# Reading a nanobody interface through its mutations

The surface covered by our nanobody was mostly helical, with leucines, valines and alanines lying among charged and polar side chains. It belonged to an antibiotic biosynthesis monooxygenase from Streptosporangiaceae. Nothing here was measured: every structure and every effect is a prediction.

The target sequence: MHAVIGIWTVDPAWHDEQRRLLREEIIPLVTRQPGFLTGYWMHDPESGRSHTTAIFGDRESADVFKALVESGTRQAARVGLVSTVLTTVEIVAHAGRQRDDDEGEGKADTPVPVD

The starting nanobody: EVQLLESGGGEVQPGGSLRLSCAASGFTLSDAVNSWYRQAPGKQREWVSTISVDGTTIYAESVKGRFTISRDNAKNTLYLQMSSLRAEDTAVYYCAAQSFFFFTPSSPWTSSNEYWGQGTLVTVKP

A model of the two together, with the target as the first chain:
Amino acid sequence: MHAVIGIWTVDPAWHDEQRRLLREEIIPLVTRQPGFLTGYWMHDPESGRSHTTAIFGDRESADVFKALVESGTRQAARVGLVSTVLTTVEIVAHAGRQRDDDEGEGKADTPVPVD
Amino acid sequence: EVQLLESGGGEVQPGGSLRLSCAASGFTLSDAVNSWYRQAPGKQREWVSTISVDGTTIYAESVKGRFTISRDNAKNTLYLQMSSLRAEDTAVYYCAAQSFFFFTPSSPWTSSNEYWGQGTLVTVKP
């Protein structure tokens, strides 16, 4: 698995429009991308920056998605979204805990090797 | 009025070569990510290759070393050079141009972000 990691500075004057576009346009577009598995669109209240992580089944799918994001960076800058980090990374391990009150045999704490 | 028009498909023997073209009008190809997809009869459309705005190329594993994507910005045309063709490469080939959004004079943000051609048939004889 591979992830595309983004860090964005956000002009506060565009905050409401950016959030509407994220919800109504960007997220639906991203979830249709080939190889997409899951994503997180995050805000850091201390810095005011946005962080994005999109996870894909293979490197080629992640790299195509990164190219798609790069194609929009000129237009995003015109509305106050400027990329400070945009990179593809290999996921070398992950772990999760399932929240289930009756679950007795979950493997939420076991790291899963990724390739 | 945006258009993508593929050409260059045809019949070829195994091991042969073809060059596909995709001429764009109504927008600039290099402002978007450009891709080739293909769809064999009875199968889902699959991604073949992508060229980014800055010219970085990406290939599906099944075509690496055999296919080359390129773009001529002066002609606003996308190409796929196919070589060492196999029966499994038989499909309708589509070009596509994608971006998360286009800037327009009336809106700095838009959802119109994907254009497709009508396809060109490639047949590799068994």

Numbering runs sequentially along each chain, without an antibody scheme. At the start, the nanobody's framework W47 and CDR2 residues T50 and I58 gathered around target V64. CDR3 laid F100 against a hydrophobic patch including target L29 and L68, and F101 against target Q75 and A76. Each mutant was made from, and compared with, the best design so far, which we will call the template.

## D31L, V33H, S99M and N113T

Combining D31L, V33H, S99M and N113T gave a mutant that ranked far lower. In CDR1, D31 had formed a salt bridge with target R74, and V33 had rested on A67 and L68. In CDR3, N113 had touched target L29, while S99 only grazed the surface. The mutant could not be placed reliably, leaving the cause unresolved, and the starting design remained the template.

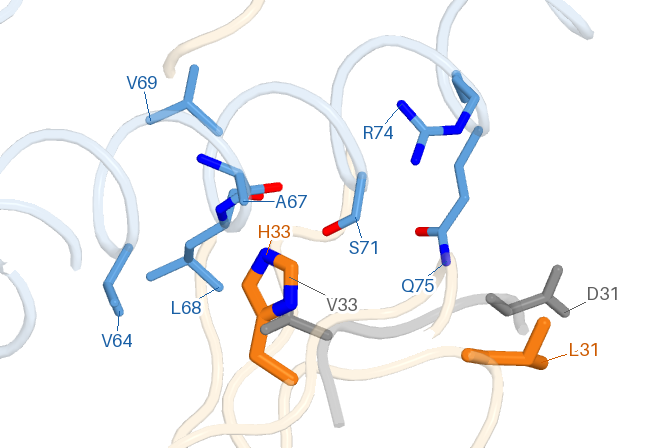
V33H and D31L, with old side chains in gray, new ones in orange, and target V64, A67, L68 and R74 in blue. Here and below, any dashes link polar atoms that lie close in one sampled model; the discussion ignores those that don't recur across predictions.

## V53E

V53E, in CDR2, was predicted to be harmless, though no improvement. Glutamate lay against target S71 as valine had, suggesting that this spot did not require a hydrophobic residue. Elsewhere, binder Y37 and E114 gained packing while D31 lost its salt bridge. The mutation was not kept.

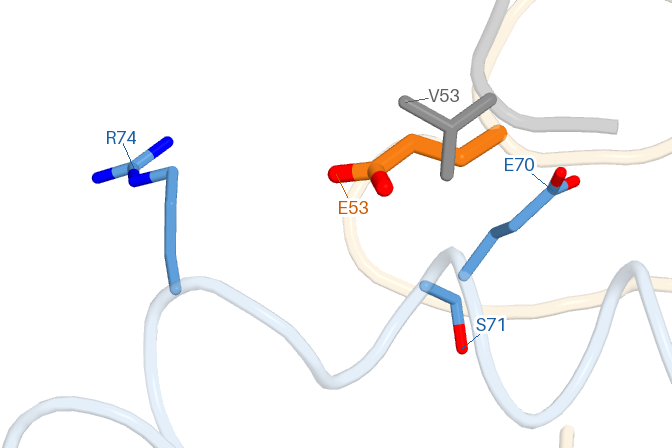
V53E beside target E70, S71 and R74.

## F100L

With F100L in CDR3, the modelled interface improved, and this mutant became the template. Phenylalanine had contacted target L29, V30, F65, L68 and V69, whereas leucine settled against I26, L29 and L68. Binder N113 gained a hydrogen bond to the backbone of target E25, and binder W47 reached target P34, although binder D31 and W109 lost contacts. Perhaps a smaller, more flexible hydrophobic side chain let the nanobody seat itself better.

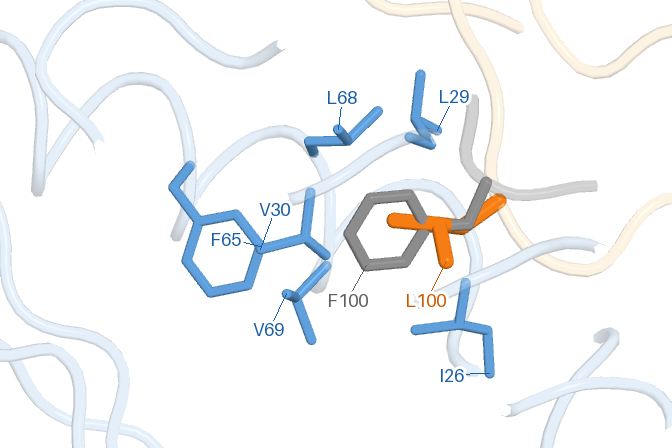
F100L among target I26, L29, V30, F65, L68 and V69.

## N113D

N113D ranked lower than the new template and was dropped. This CDR3 asparagine had bonded to the backbone of target E25 and leaned on L29, but aspartate held no lasting contact. Its side chain cannot donate that hydrogen bond, and its negative charge may have been particularly unwelcome near E25.

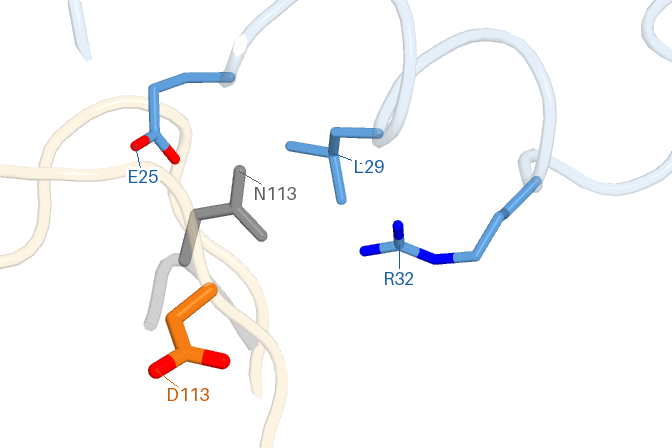
N113D with target E25, L29 and R32.

## S111A

The CDR3 mutation S111A was predicted to be harmful, so the template stood. Serine had lacked a stable partner, while the alanine backbone formed a hydrogen bond to target E25. Binder S99, F101 and W109 also gained contacts, with target S71, L81 and V79 respectively. These gains leave the poorer result unexplained.

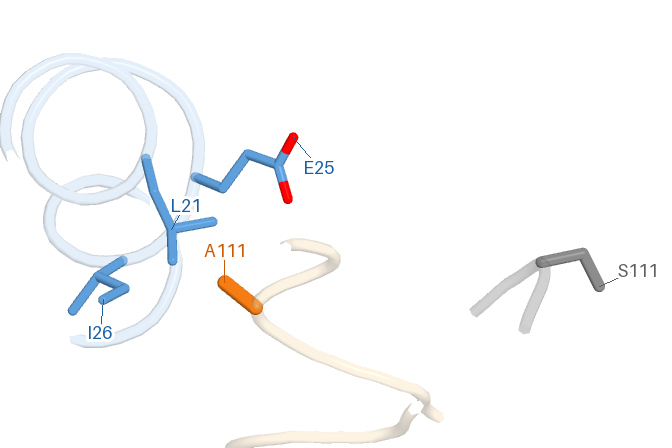
S111A near target L21, E25 and I26, with the old binder laid onto the new pose.

## T50L, F101V, F102Y and F103N

The modelled interface deteriorated when T50L in CDR2 accompanied F101V, F102Y and F103N in CDR3. The nanobody shifted: L50 added target A67 to V64, Y102 found target L21, Q75 and A76, and N103 traded packing on target L21 for a backbone hydrogen bond to R20. However, V101 kept only target Q75, losing I26, G72 and A76, and binder I58 left target E60 and V64. The losses may have outweighed the gains, and the set was discarded.

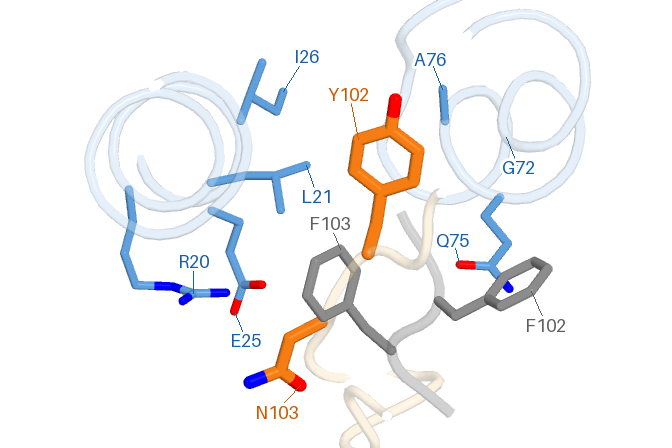
F102Y and F103N with target R20, L21, Q75 and A76.

## I58L, L100N, F101Q and T104R

Together, I58L, L100N, F101Q and T104R were predicted to be severely damaging, and none was retained. No dependable pose emerged. I58 had covered target E60, D63 and V64, while T104 had only brushed the surface. L100 and F101 had shared target I26 and nearby nonpolar surface, where polar amides would be costly to bury. That is a plausible cause, although this mutant did not isolate it.

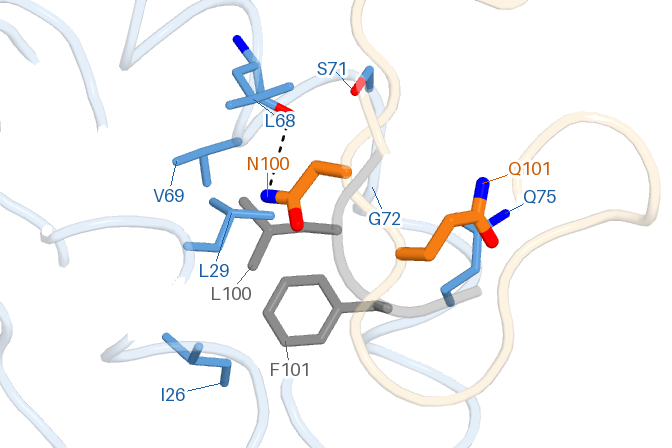
L100N and F101Q against target I26, L29, L68, G72 and Q75.

## L100Q

L100Q alone ranked far lower and was rejected. Glutamine still touched target L29 but lost leucine's contacts with I26 and L68, and binder N113 came away from target E25 and L29. Since the side chains are broadly similar in size, the likely problem was polarity: an amide gives up favorable interactions with water and gets little back from a hydrophobic patch.

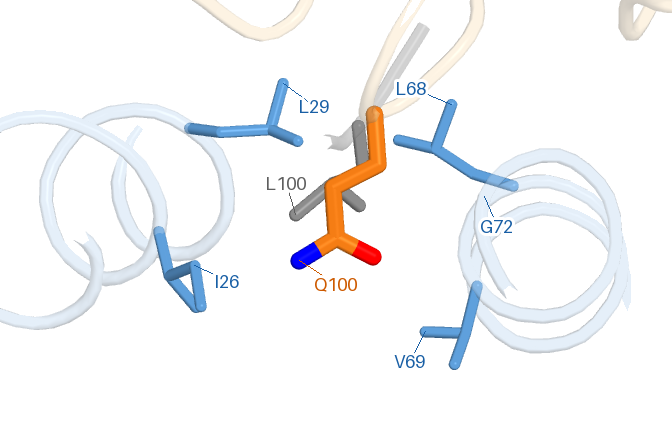
L100Q amid target I26, L29, L68, V69 and G72.

## F101G, T104R, P108R and N113L

The CDR3 combination F101G, T104R, P108R and N113L was predicted to be tolerated, without displacing the template. Glycine surrendered most of phenylalanine's packing, and L113 lost asparagine's hold on target E25 and L29. Both arginines replaced residues with little or no contact and found no steady partner. Binder F102 moved onto target A76, possibly compensating.

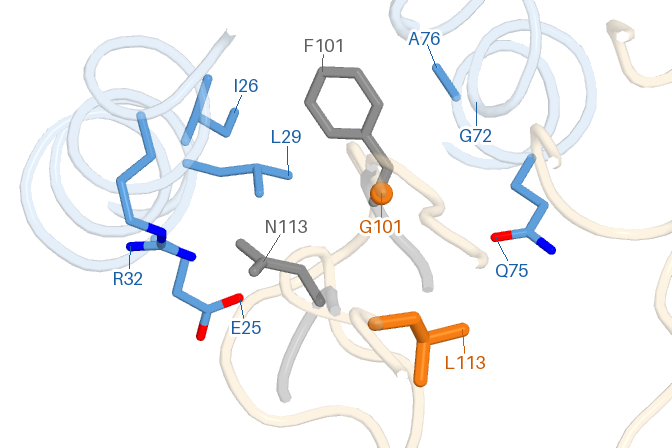
F101G and N113L with target E25, I26, L29, Q75 and A76.

## F101G

By itself, F101G ranked about level with the template, which stayed. Phenylalanine had spanned target I26, G72, Q75 and A76, whereas glycine merely skimmed L21 and I26. The pose shifted and binder N113 disengaged, but F102 took over target G72 and A76, and T104 reached target V79. Apparently the loop could cover this surface in more than one way, perhaps helped by glycine's flexibility.

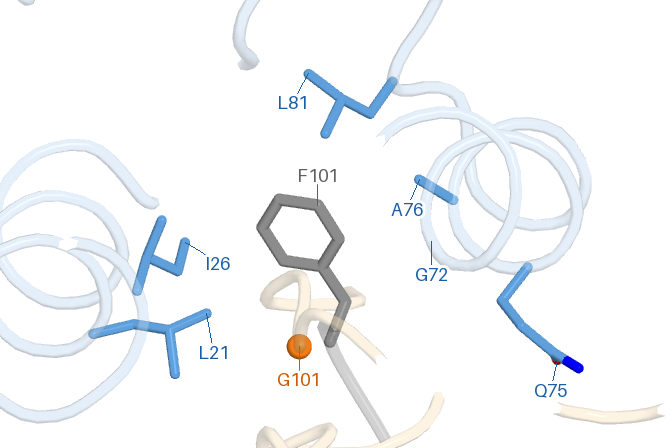
F101G facing target L21, I26, G72, Q75, A76 and L81.

## S52Y

S52Y in CDR2 was predicted to be very harmful and went no further. Serine had made only glancing contact with target A67, and with tyrosine the complex had no trustworthy arrangement. There may have been no room for a ring: a lightly contacting residue does not necessarily have free space beside it.

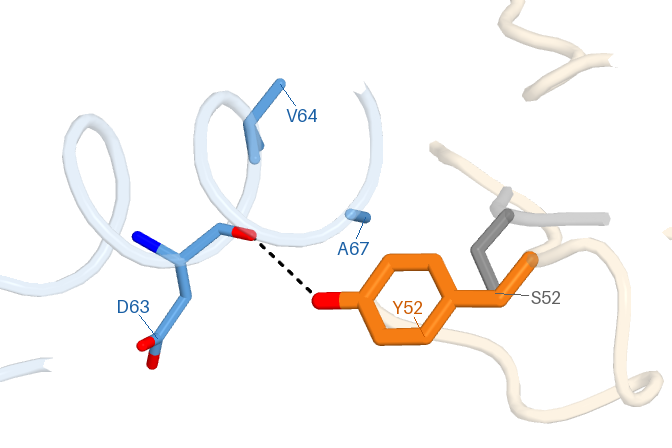
S52Y next to target D63, V64 and A67.

## T50W, I58S, F101I and E114D

A mutant carrying T50W, I58S, F101I and E114D ranked far lower and was set aside. In the template, T50 and I58 shared target V64, F101 lay over target Q75 and its neighbors, and CDR3's E114 formed a salt bridge with target R32. Added bulk at 50, lost hydrophobic surface at 58, a new shape at 101 or a shorter acid at 114 could each have mattered. Without a reliable pose, we cannot tell.

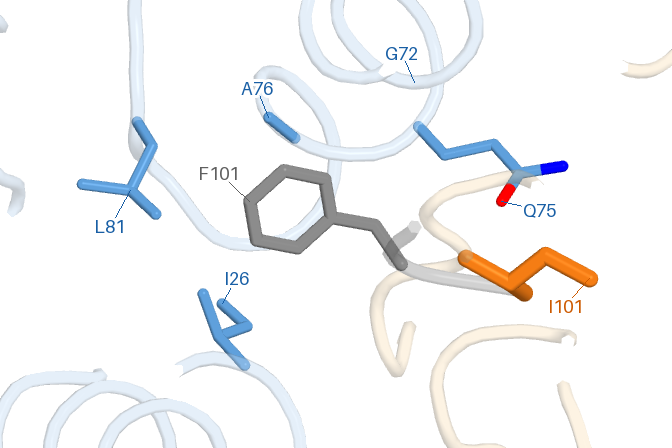
F101I with target I26, G72, Q75, A76 and L81.

## T50I

With T50I, the modelled interface deteriorated sharply, so threonine stayed. Isoleucine still met target V64, but binder V33 lost target A67 and binder I58 lost target E60, while F101 gained target L21. Replacing a hydroxyl with a larger nonpolar group may have disturbed the neighbors' fit, although these modest changes hardly explain so large a fall.

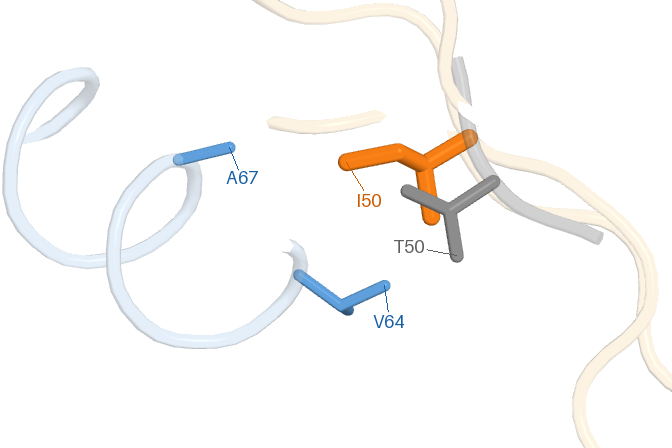
T50I alongside target V64 and A67.

## E114N

E114N was predicted to be damaging and was not adopted. Glutamate's salt bridge to target R32 disappeared, and the shorter, neutral asparagine found no replacement. Binder W47 and N113 also lost contacts, though Q98 gained target L68. The simplest reading is that the charge pair helped secure this end of CDR3.

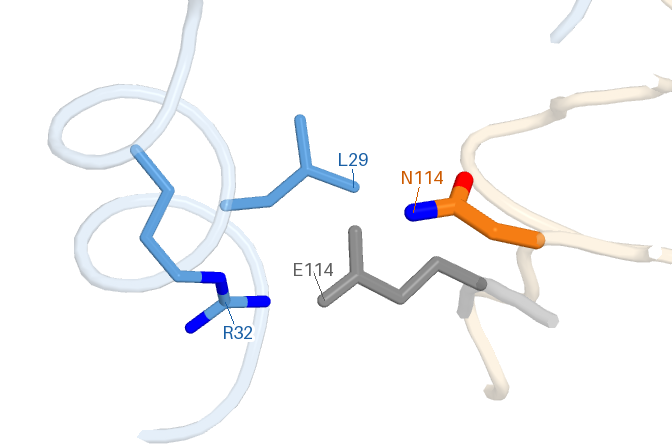
E114N near target L29 and R32.

## I58F, F101M, F103V and E114W

Introducing I58F, F101M, F103V and E114W made the modelled interface deteriorate greatly, leaving the template unchanged. F58 exchanged target E60 for A67, M101 retained only target Q75, and V103 let go of target L21. W114 just grazed target R32 and Q33, with no charge to form a salt bridge. That loss echoed E114N, but the blame cannot be assigned to one mutation.

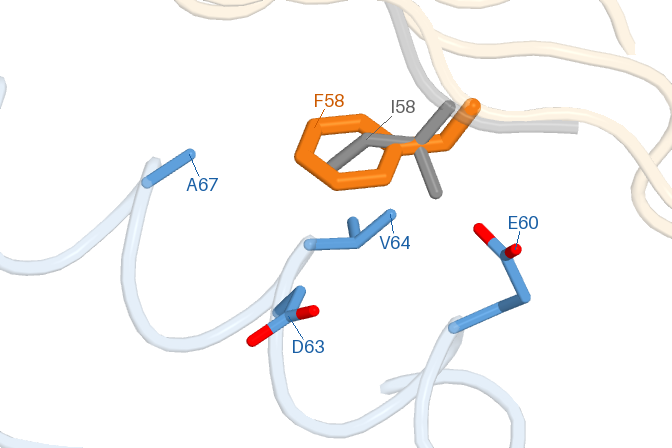
I58F over target E60, D63, V64 and A67.

## N113F

N113F ranked neither clearly higher nor lower and was not carried forward. Phenylalanine lost both the hydrogen bond to target E25 and the packing on L29. Recall that aspartate lost the same contacts and fared worse. The comparison suggests that those contacts were dispensable, and that aspartate's charge was the real difficulty.

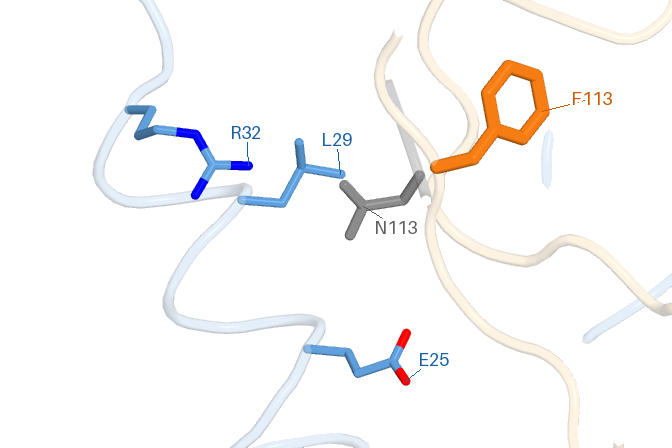
N113F beside target E25, L29 and R32.

## F103Y

The prediction for F103Y in CDR3 was that it would be harmless, and the template again stayed. Phenylalanine had rested on target L21, while tyrosine made only faint contact with Q75 and R78. The packing on L21 therefore seemed to contribute little.

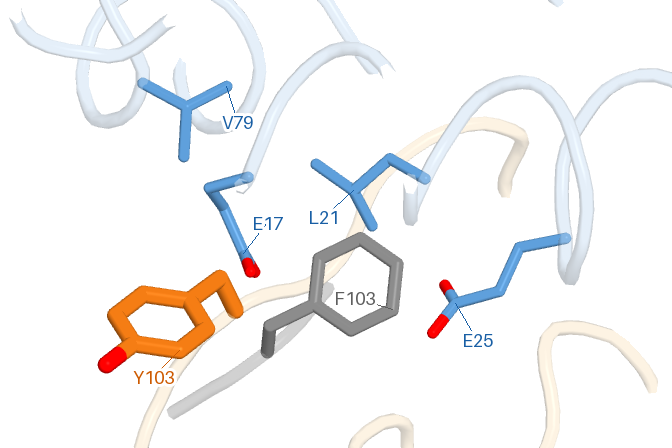
F103Y with target E17, L21, E25 and V79.

## Q98M, T110H, S111A and S112A

Q98M, T110H, S111A and S112A, all in CDR3, were jointly predicted to be advantageous and entered the template. M98 remained a marginal contact, and H110 only brushed target E25. Where neither serine had engaged steadily, both alanines made backbone hydrogen bonds to target E25. A111 also nestled against target L21, E25 and I26, and A112 against E25 and L29.

Binder L100 gained a backbone hydrogen bond to target S71 but left L29, and binder N113 released its contacts. Small nonpolar side chains may have let the loop lie closer to the helix. Yet S111A alone had ranked lower, so the credit belongs to the combination.

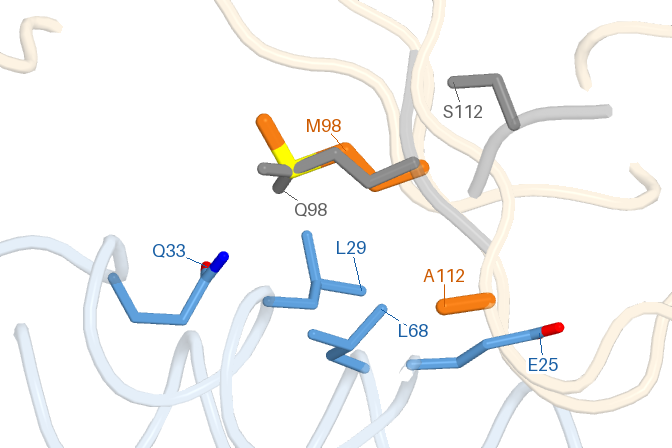
Q98M and S112A with target E25, L29, Q33 and L68.

## What this target wants from a binder

The best design overall carried Q98M, L100 from the F100L mutation, T110H, S111A and S112A. It ranked far higher than the start, with a confidently predicted interface.

Its sequence: EVQLLESGGGEVQPGGSLRLSCAASGFTLSDAVNSWYRQAPGKQREWVSTISVDGTTIYAESVKGRFTISRDNAKNTLYLQMSSLRAEDTAVYYCAAMSLFFFTPSSPWHAANEYWGQGTLVTVKP

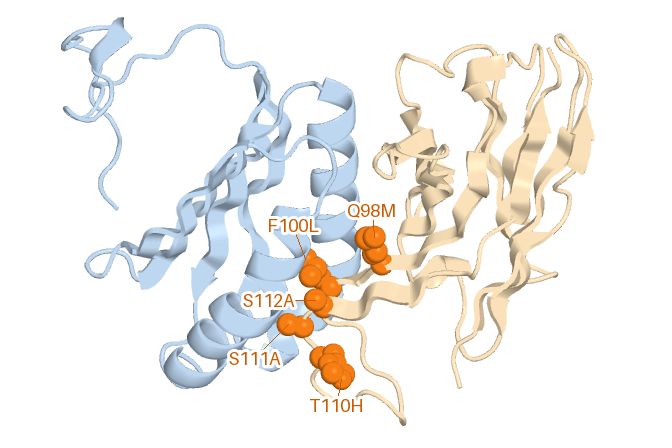
The whole final complex, with the target pale blue, the binder pale orange and side chains that differ from the start as orange spheres.

The predictions favor a hydrophobic side chain at binder position 100, facing target L68 and V69, with leucine ahead of phenylalanine and far ahead of glutamine. They favor glutamate at 114, opposite target R32, and alanines at 111 and 112 along target E25, at least in the company of M98 and H110. Binder F101 and W109 covered the surface around target V79, although glycine was tolerated at 101. Positions 53, 103 and 113 also allowed some variation.

Around target V64, the predictions favor preserving the binder's original W47, T50 and I58, though only T50 was tested alone. They argue against a polar amide at 100, a negative charge at 113, removing the charge at 114, and extra bulk at 50 or 52, where threonine and serine appeared to suit the available space.